The target is translation initiation factor 1A from Methanobacteriales: MKKSNNKNNHKNNHNNNQGGENIRVRSPRRGEIPGVVEQILGHGKLKVRCNDKQIRLCRIPGKMKKRIWIREGDVVLVKPWDFQSDEKADVIWRYTRTEANYLERRGFLKI

The starting nanobody, numbered sequentially along its chain, is: EVQLVESGGGLVQPGGSLRLSCAASGFTFRAYSMSWVRQAPGKGLEWIGRIGIIGGTYYNPSLKSLVTISRDNSKNTLYLQMNSLRAEDTATYYCARVLYYDSDDDDGLDGLEYWGQGTTVTVSS

All structures and binding effects described here were predicted by computation, not measured.

The first round made I54Y in CDR2, and predicted affinity fell sharply. Ile54 had nestled against the target's helical Ala100, Asn101 and Glu104, with a backbone hydrogen bond to Arg97 of the same helix. The variant could not be placed reliably, suggesting that the site had little room for an aromatic ring.

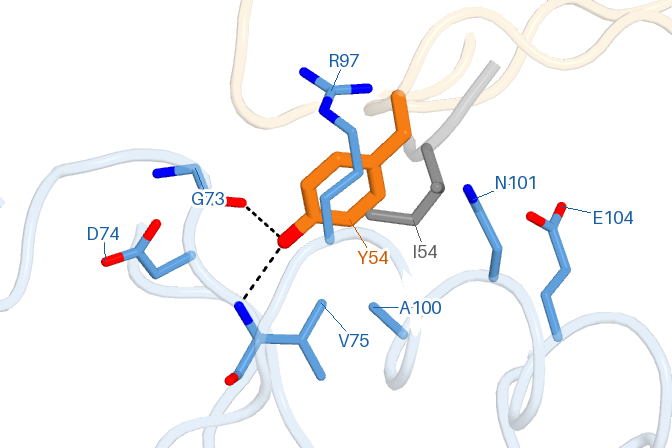
I54Y, with the old side chain gray, the new one orange, and target residues including Arg97, Ala100, Asn101 and Glu104 blue. Throughout, dashed lines are the polar contacts of just the one model drawn; some don't hold up in repeat predictions, and the text doesn't count them.

The variant combining Y58N in CDR2 with Y101D in CDR3 was compared with the parent, still the starting design, and its predicted binding was judged far worse. Tyr58 had only grazed the target, whereas Tyr101 had hydrogen-bonded to the backbone of target Leu109 and Lys110 and lain against Lys110 and Ile111. No dependable complex emerged. Losing the Tyr101 ring seemed the likelier cause, though the mutations were not separated.

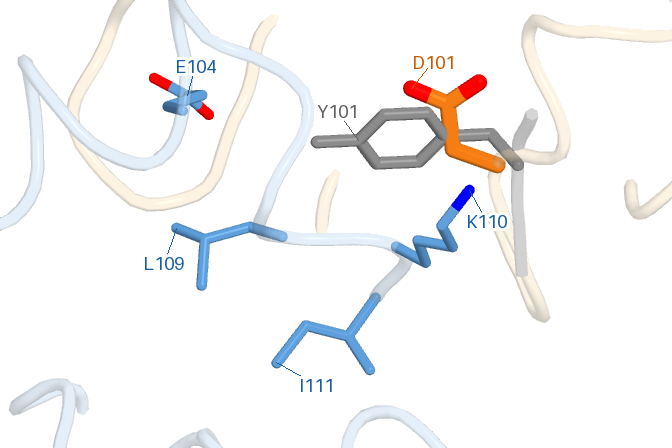
Y101D beside target Glu104, Leu109, Lys110 and Ile111.

With Y101W, the modelled binder appeared to bind about as tightly, and the parent was kept. Tryptophan preserved the packing and the backbone bond to target Lys110 but gave up the bond to Leu109. Binder Asp102 gained a salt bridge to that lysine, while Ile53 and Gly56 lost backbone bonds to target Glu104, so gains and losses may have cancelled.

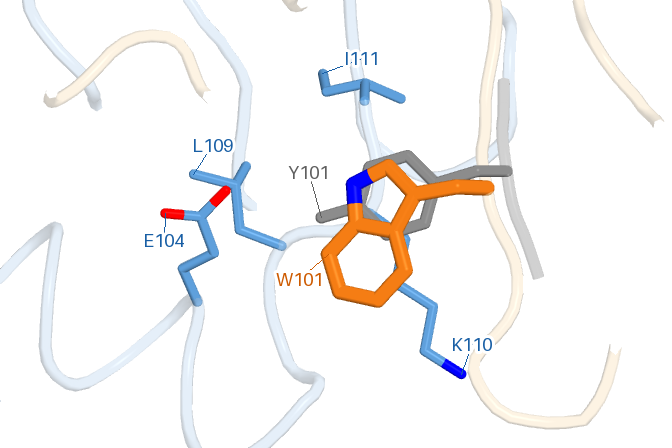
Y101W with target Glu104 and Leu109 through Ile111.

Next came G52E in CDR2 with Y100A in CDR3, and computed affinity was greatly lowered. Gly52 had sat just within reach of target Glu104, and Tyr100 had rested on target Lys53. The variant had no trustworthy binding mode, and either repulsion between the glutamates or loss of the ring could have been responsible.

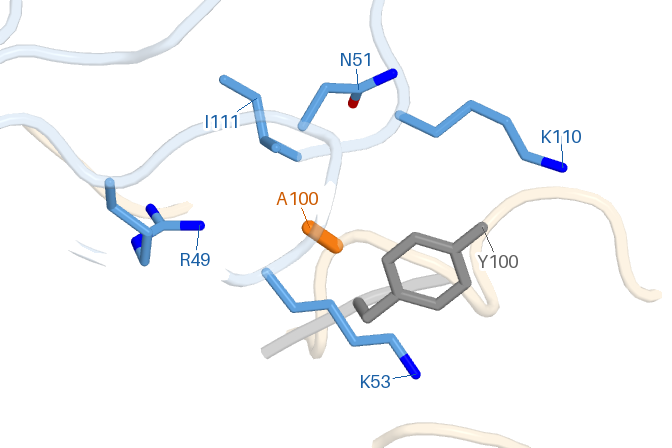
Y100A near target Arg49, Asn51 and Lys53.

Our calculations indicated that A31H in CDR1, together with Y100W, strongly disfavored complex formation. The Ala31 backbone had hydrogen-bonded to target Arg49, near where Tyr100 met target Lys53. Both replacements were larger and may have crowded these strand residues, but the model was too uncertain to show it.

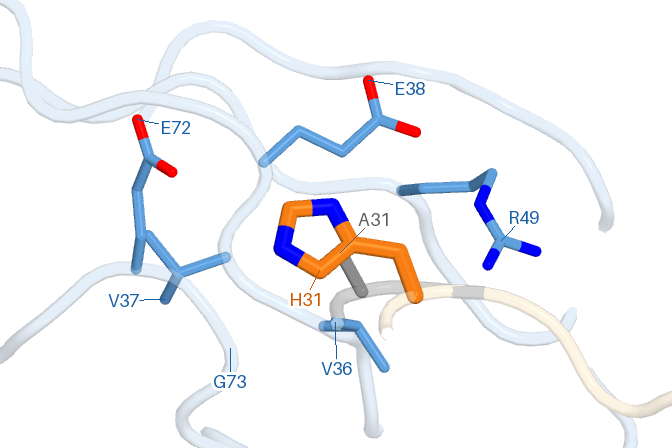
A31H among target Val36, Glu38, Arg49 and Glu72.

The predicted affinity of the G56S and D106P variant increased, and it became the parent. In CDR2, Ser56 kept glycine's backbone bond to target Glu104 and added a side-chain hydrogen bond and packing there. The backbones of binder Ile54 and Gly55 also engaged that glutamate, whose carboxylate is a good acceptor for such a cluster of donors. CDR3 position 106 made no lasting contact before or after, so serine offered the more visible explanation, although proline might have helped by stiffening its loop.

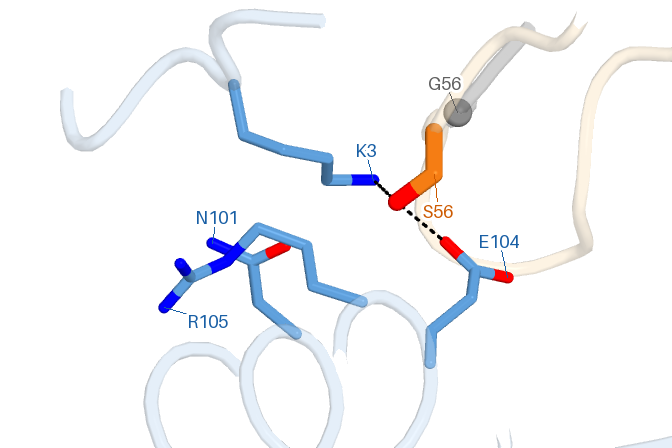
G56S alongside target Asn101, Glu104 and Arg105.

Set against this new parent, the A31V and G55S variant was predicted to bind far worse. Val31 kept the backbone bond to target Arg49 and reached Val36, but its CDR1 neighbours Thr28 and Arg30 came off target Glu72, and Thr28 lost its bond to target Glu38. Ser55 lost glycine's backbone bond to target Glu104. Both loops were disturbed, so neither mutation could be blamed alone.

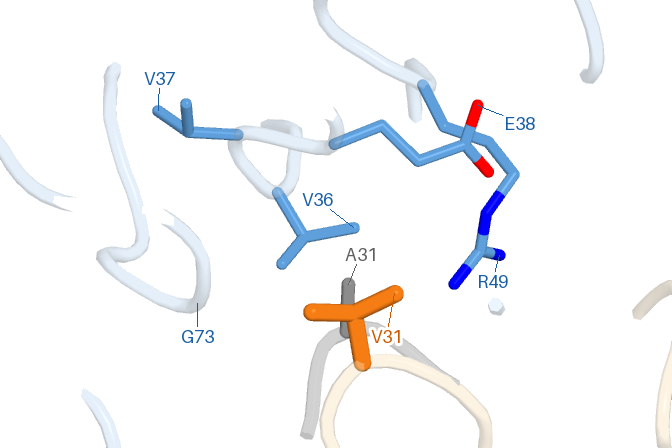
A31V next to target Val36, Glu38 and Arg49.

With I53N and I54N, the binder was expected to hold the target much less tightly. Ile53 had covered target Val36, and Ile54 had fitted between target Val75 and the helix. The variant found no convincing placement. Asparagine is close to isoleucine in size but polar, which suggested that this patch needed hydrophobic contact from at least one of the pair.

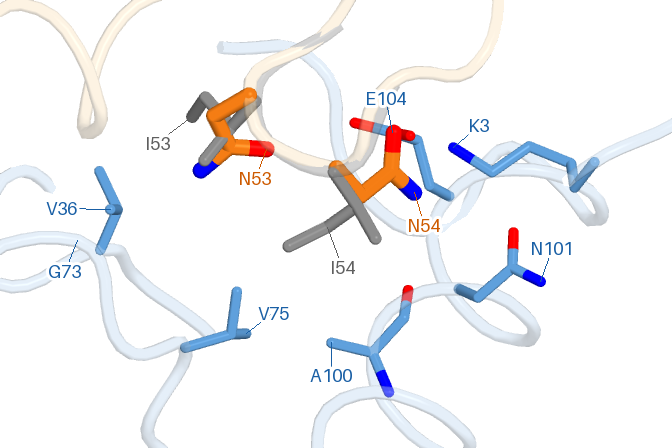
I53N and I54N laid onto the parent's pose, near target Val36, Val75, Ala100 and Glu104.

The next round brought D107N in CDR3. Computed affinity was raised, and the mutation was carried forward. Neither residue touched the target persistently, so contacts did not explain the gain. Removing a charge from an aspartate-rich loop may have eased repulsion within it.

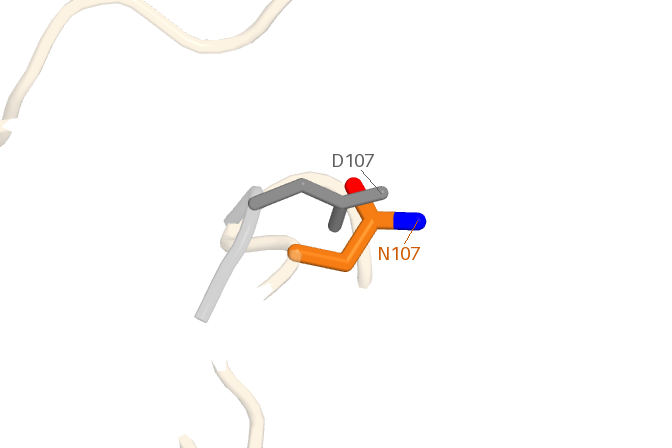
D107N, with no target residue close enough to draw.

The calculations found L99I in CDR3 roughly neutral toward complex formation, and leucine stayed. Both isomers hydrogen-bonded to target Arg49 through the backbone, an interaction apparently indifferent to where the side chain branched.

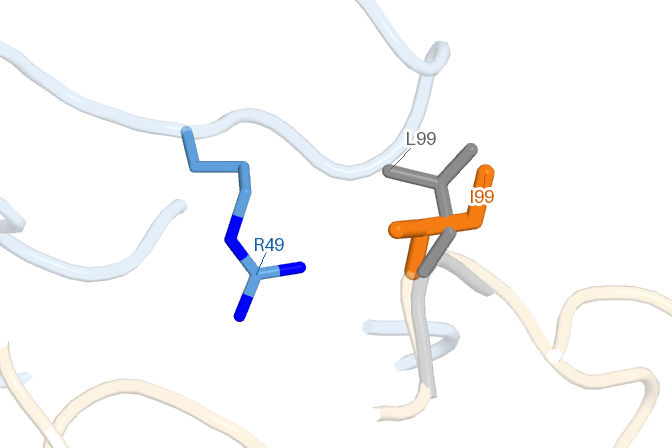
L99I beside target Arg49.

The Y32D variant's predicted affinity dropped steeply. In CDR1, Tyr32 had hydrogen-bonded to target Glu38 and lain across both Glu38 and Arg49. Aspartate removed the ring and would have put a negative charge beside the glutamate, plausibly explaining why no reliable complex was obtained.

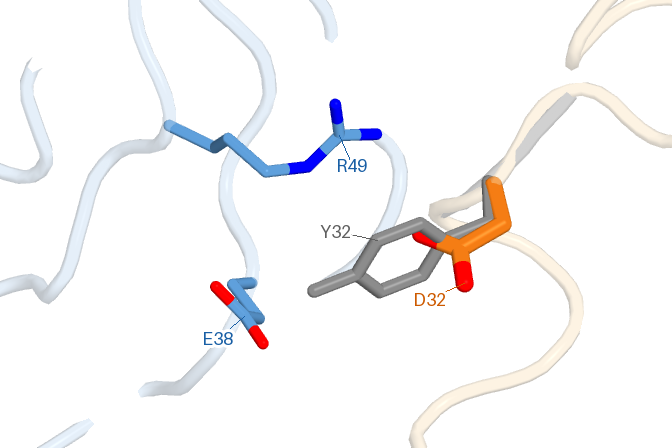
Y32D laid onto the parent's pose, with target Glu38 and Arg49.

When G55N was weighed against the parent, its modelled binding was judged worse. Asn55 merely brushed target Arg97 and lacked glycine's backbone bond to target Glu104. Binder Ile53 and Ile54 lost their bonds to that glutamate too, and Ser56 its bond to target Asn101, although Tyr58 gained one to Glu104. Serine had also broken the bond at position 55, so the turn probably relied on glycine's conformational freedom.

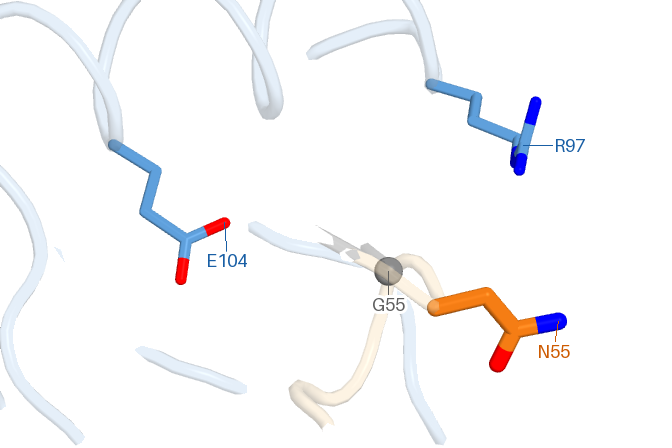
G55N near target Arg97 and Glu104.

With E113D in CDR3, the binder appeared in the calculations to bind more tightly, and this variant became the parent. Neither acid made a sustained contact with the target. The mutation shortened the side chain while keeping its charge, and the interface offered no explanation for the gain.

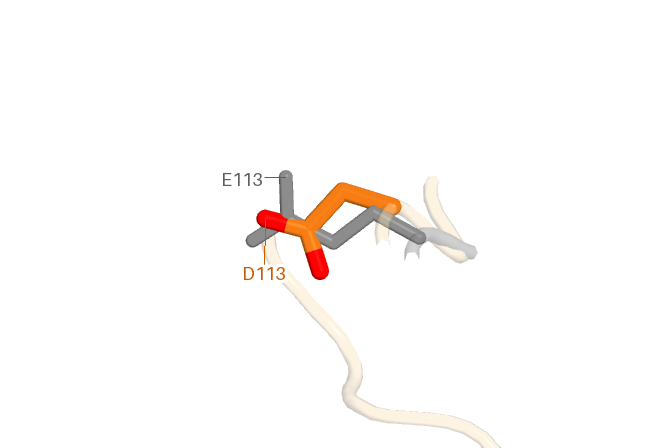
E113D, with no target residue near enough to show.

Then came I53W, which left predicted affinity far below the parent's. Ile53 had touched target Val36 and Ile111, and tryptophan extended this to Val75 and Leu109. However, binder residues 53 to 55 all lost their backbone bonds to target Glu104, and Ile54 no longer packed against it, though Tyr58 now did. The indole seemed to gain hydrophobic contact by levering the turn off its polar anchor.

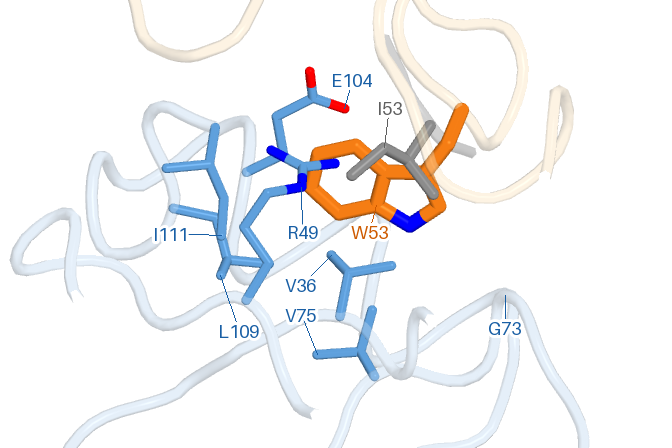
I53W among target Val36, Val75, Glu104, Leu109 and Ile111.

Our calculations indicated that R30L in CDR1 made little difference to complex formation, and it was not adopted. Leucine leaned on target Glu72 as arginine had, implying that this loop contact owed more to the aliphatic chain than to charge.

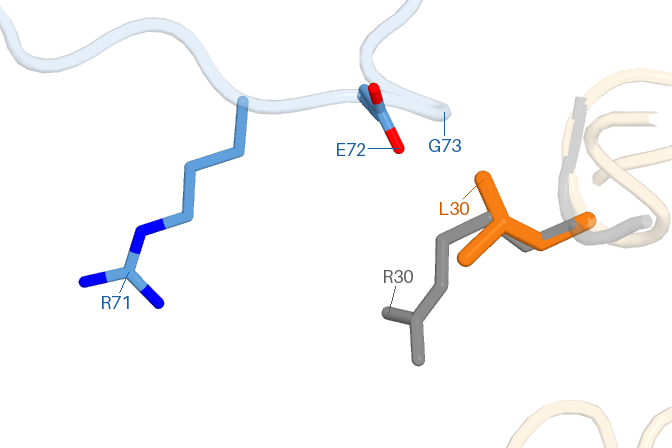
R30L beside target Arg71, Glu72 and Gly73.

The computed affinity of the V98D and L99D variant decreased greatly. In CDR3, Asp98 lost valine's faint contact with target Arg49, while Asp99 kept the backbone bond, and neither formed a salt bridge. Further along, Tyr100 gained packing against target Lys110 and Tyr101 lost it against target Leu109, hinting that the added charges had shifted the loop.

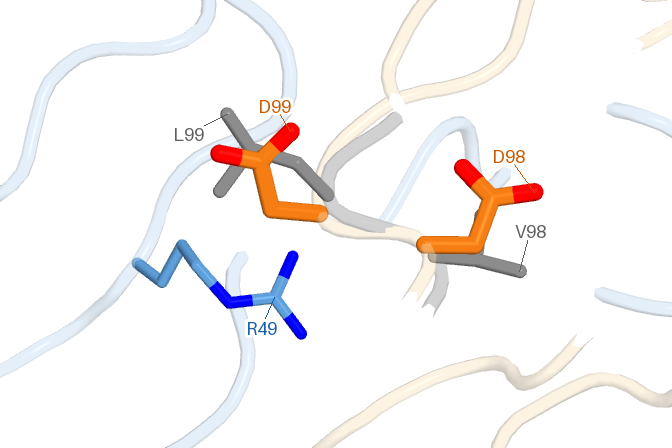
V98D and L99D with target Arg49.

The Y58S and S103P variant was compared with the parent, and its predicted binding was judged better, so both mutations were retained. Ser58 gave up tyrosine's hydrogen bond to the backbone of target Glu104, and Tyr101 lost its packing against target Leu109. In CDR3, however, where Ser103 had only skimmed target Gly107, Pro103 settled against Gly107 and Lys110. Its ring may have supplied both nonpolar surface and rigidity, though neither mutation was tested alone.

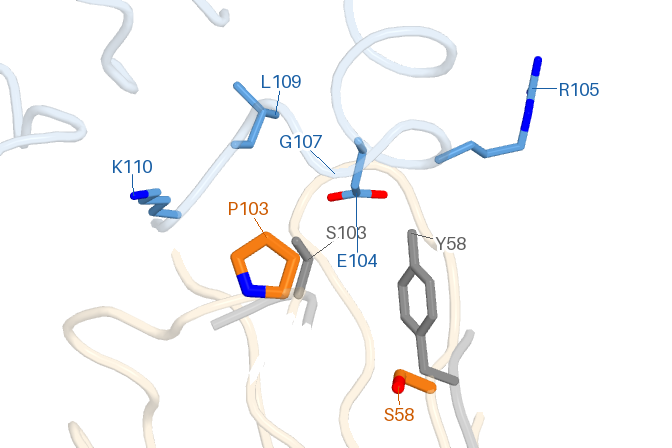
Y58S and S103P with target Glu104, Arg105, Gly107 and Lys110.

With L99D and Y101S, the modelled binder appeared to bind less tightly. Backbone bonds survived from Asp99 to target Arg49 and from Ser101 to target Lys110. Serine, though, lost tyrosine's bond to target Leu109 and its packing against Lys110 and Ile111, while Tyr100 picked up contact with the lysine. This fitted a preference for an aromatic residue at 101, although Asp99 may have shared the cost.

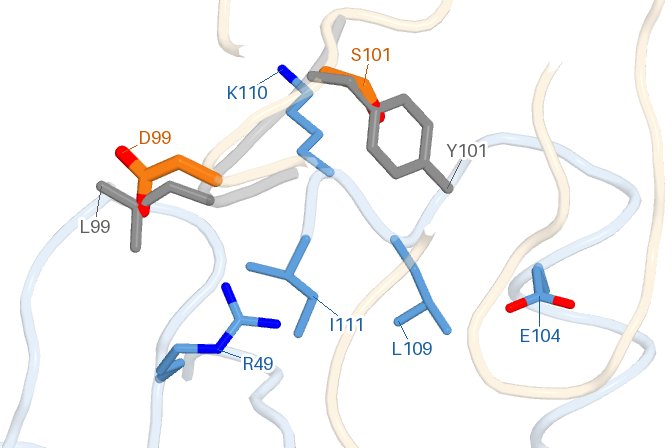
L99D and Y101S near target Arg49, Leu109, Lys110 and Ile111.

In the case of V98E, predicted affinity was lowered severely. Glutamate, like valine, scarcely reached target Arg49, yet binder Tyr101 lost its bond to target Leu109 and its packing against Lys110 and Ile111. Taken with the earlier variant containing V98D, this suggested that Val98 supported the shape of CDR3 in a way an acid could not.

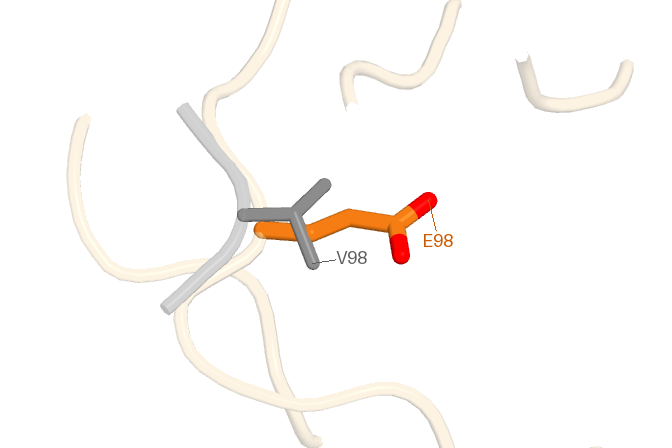
V98E, with no target residue within drawing range.

The best design overall carried G56S, Y58S, S103P, D106P, D107N and E113D, and was predicted to bind far better than the starting nanobody: EVQLVESGGGLVQPGGSLRLSCAASGFTFRAYSMSWVRQAPGKGLEWIGRIGIIGSTSYNPSLKSLVTISRDNSKNTLYLQMNSLRAEDTATYYCARVLYYDPDDPNGLDGLDYWGQGTTVTVSS

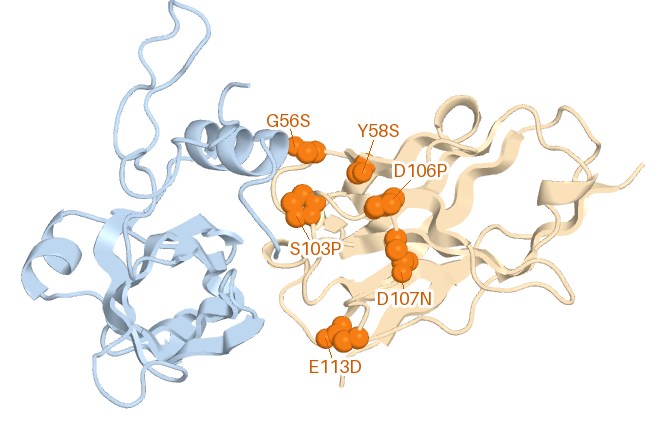
The final complex, with the target pale blue, the binder pale orange, and side chains that differ from the start as orange spheres.

The predictions favored a binder that held this target with all three loops. In CDR2, they preferred isoleucines at 53 and 54, against target Val36 and the helix, followed by Gly55 and a small donor such as Ser56, so that the turn could bond to target Glu104. In CDR1, they favored keeping a small Ala31 and an aromatic Tyr32 over target Glu38 and Arg49, with Thr28 and Ser33 bonding to the target's backbone. In CDR3, the preferred arrangement had a nonpolar Val98, the backbone of residue 99 on target Arg49, Tyr100 on target Lys53, and an aromatic residue at 101 with Pro103 against the target's C-terminal tail.

Leucine at 30, isoleucine at 99 and tryptophan at 101 were tolerated, and conservative changes at 107 and 113 improved predicted binding without direct contact. The predictions argued against extra bulk at 53 or 54, replacing Gly55, stripping the interface tyrosines of their rings, and placing acids at 32 or 98.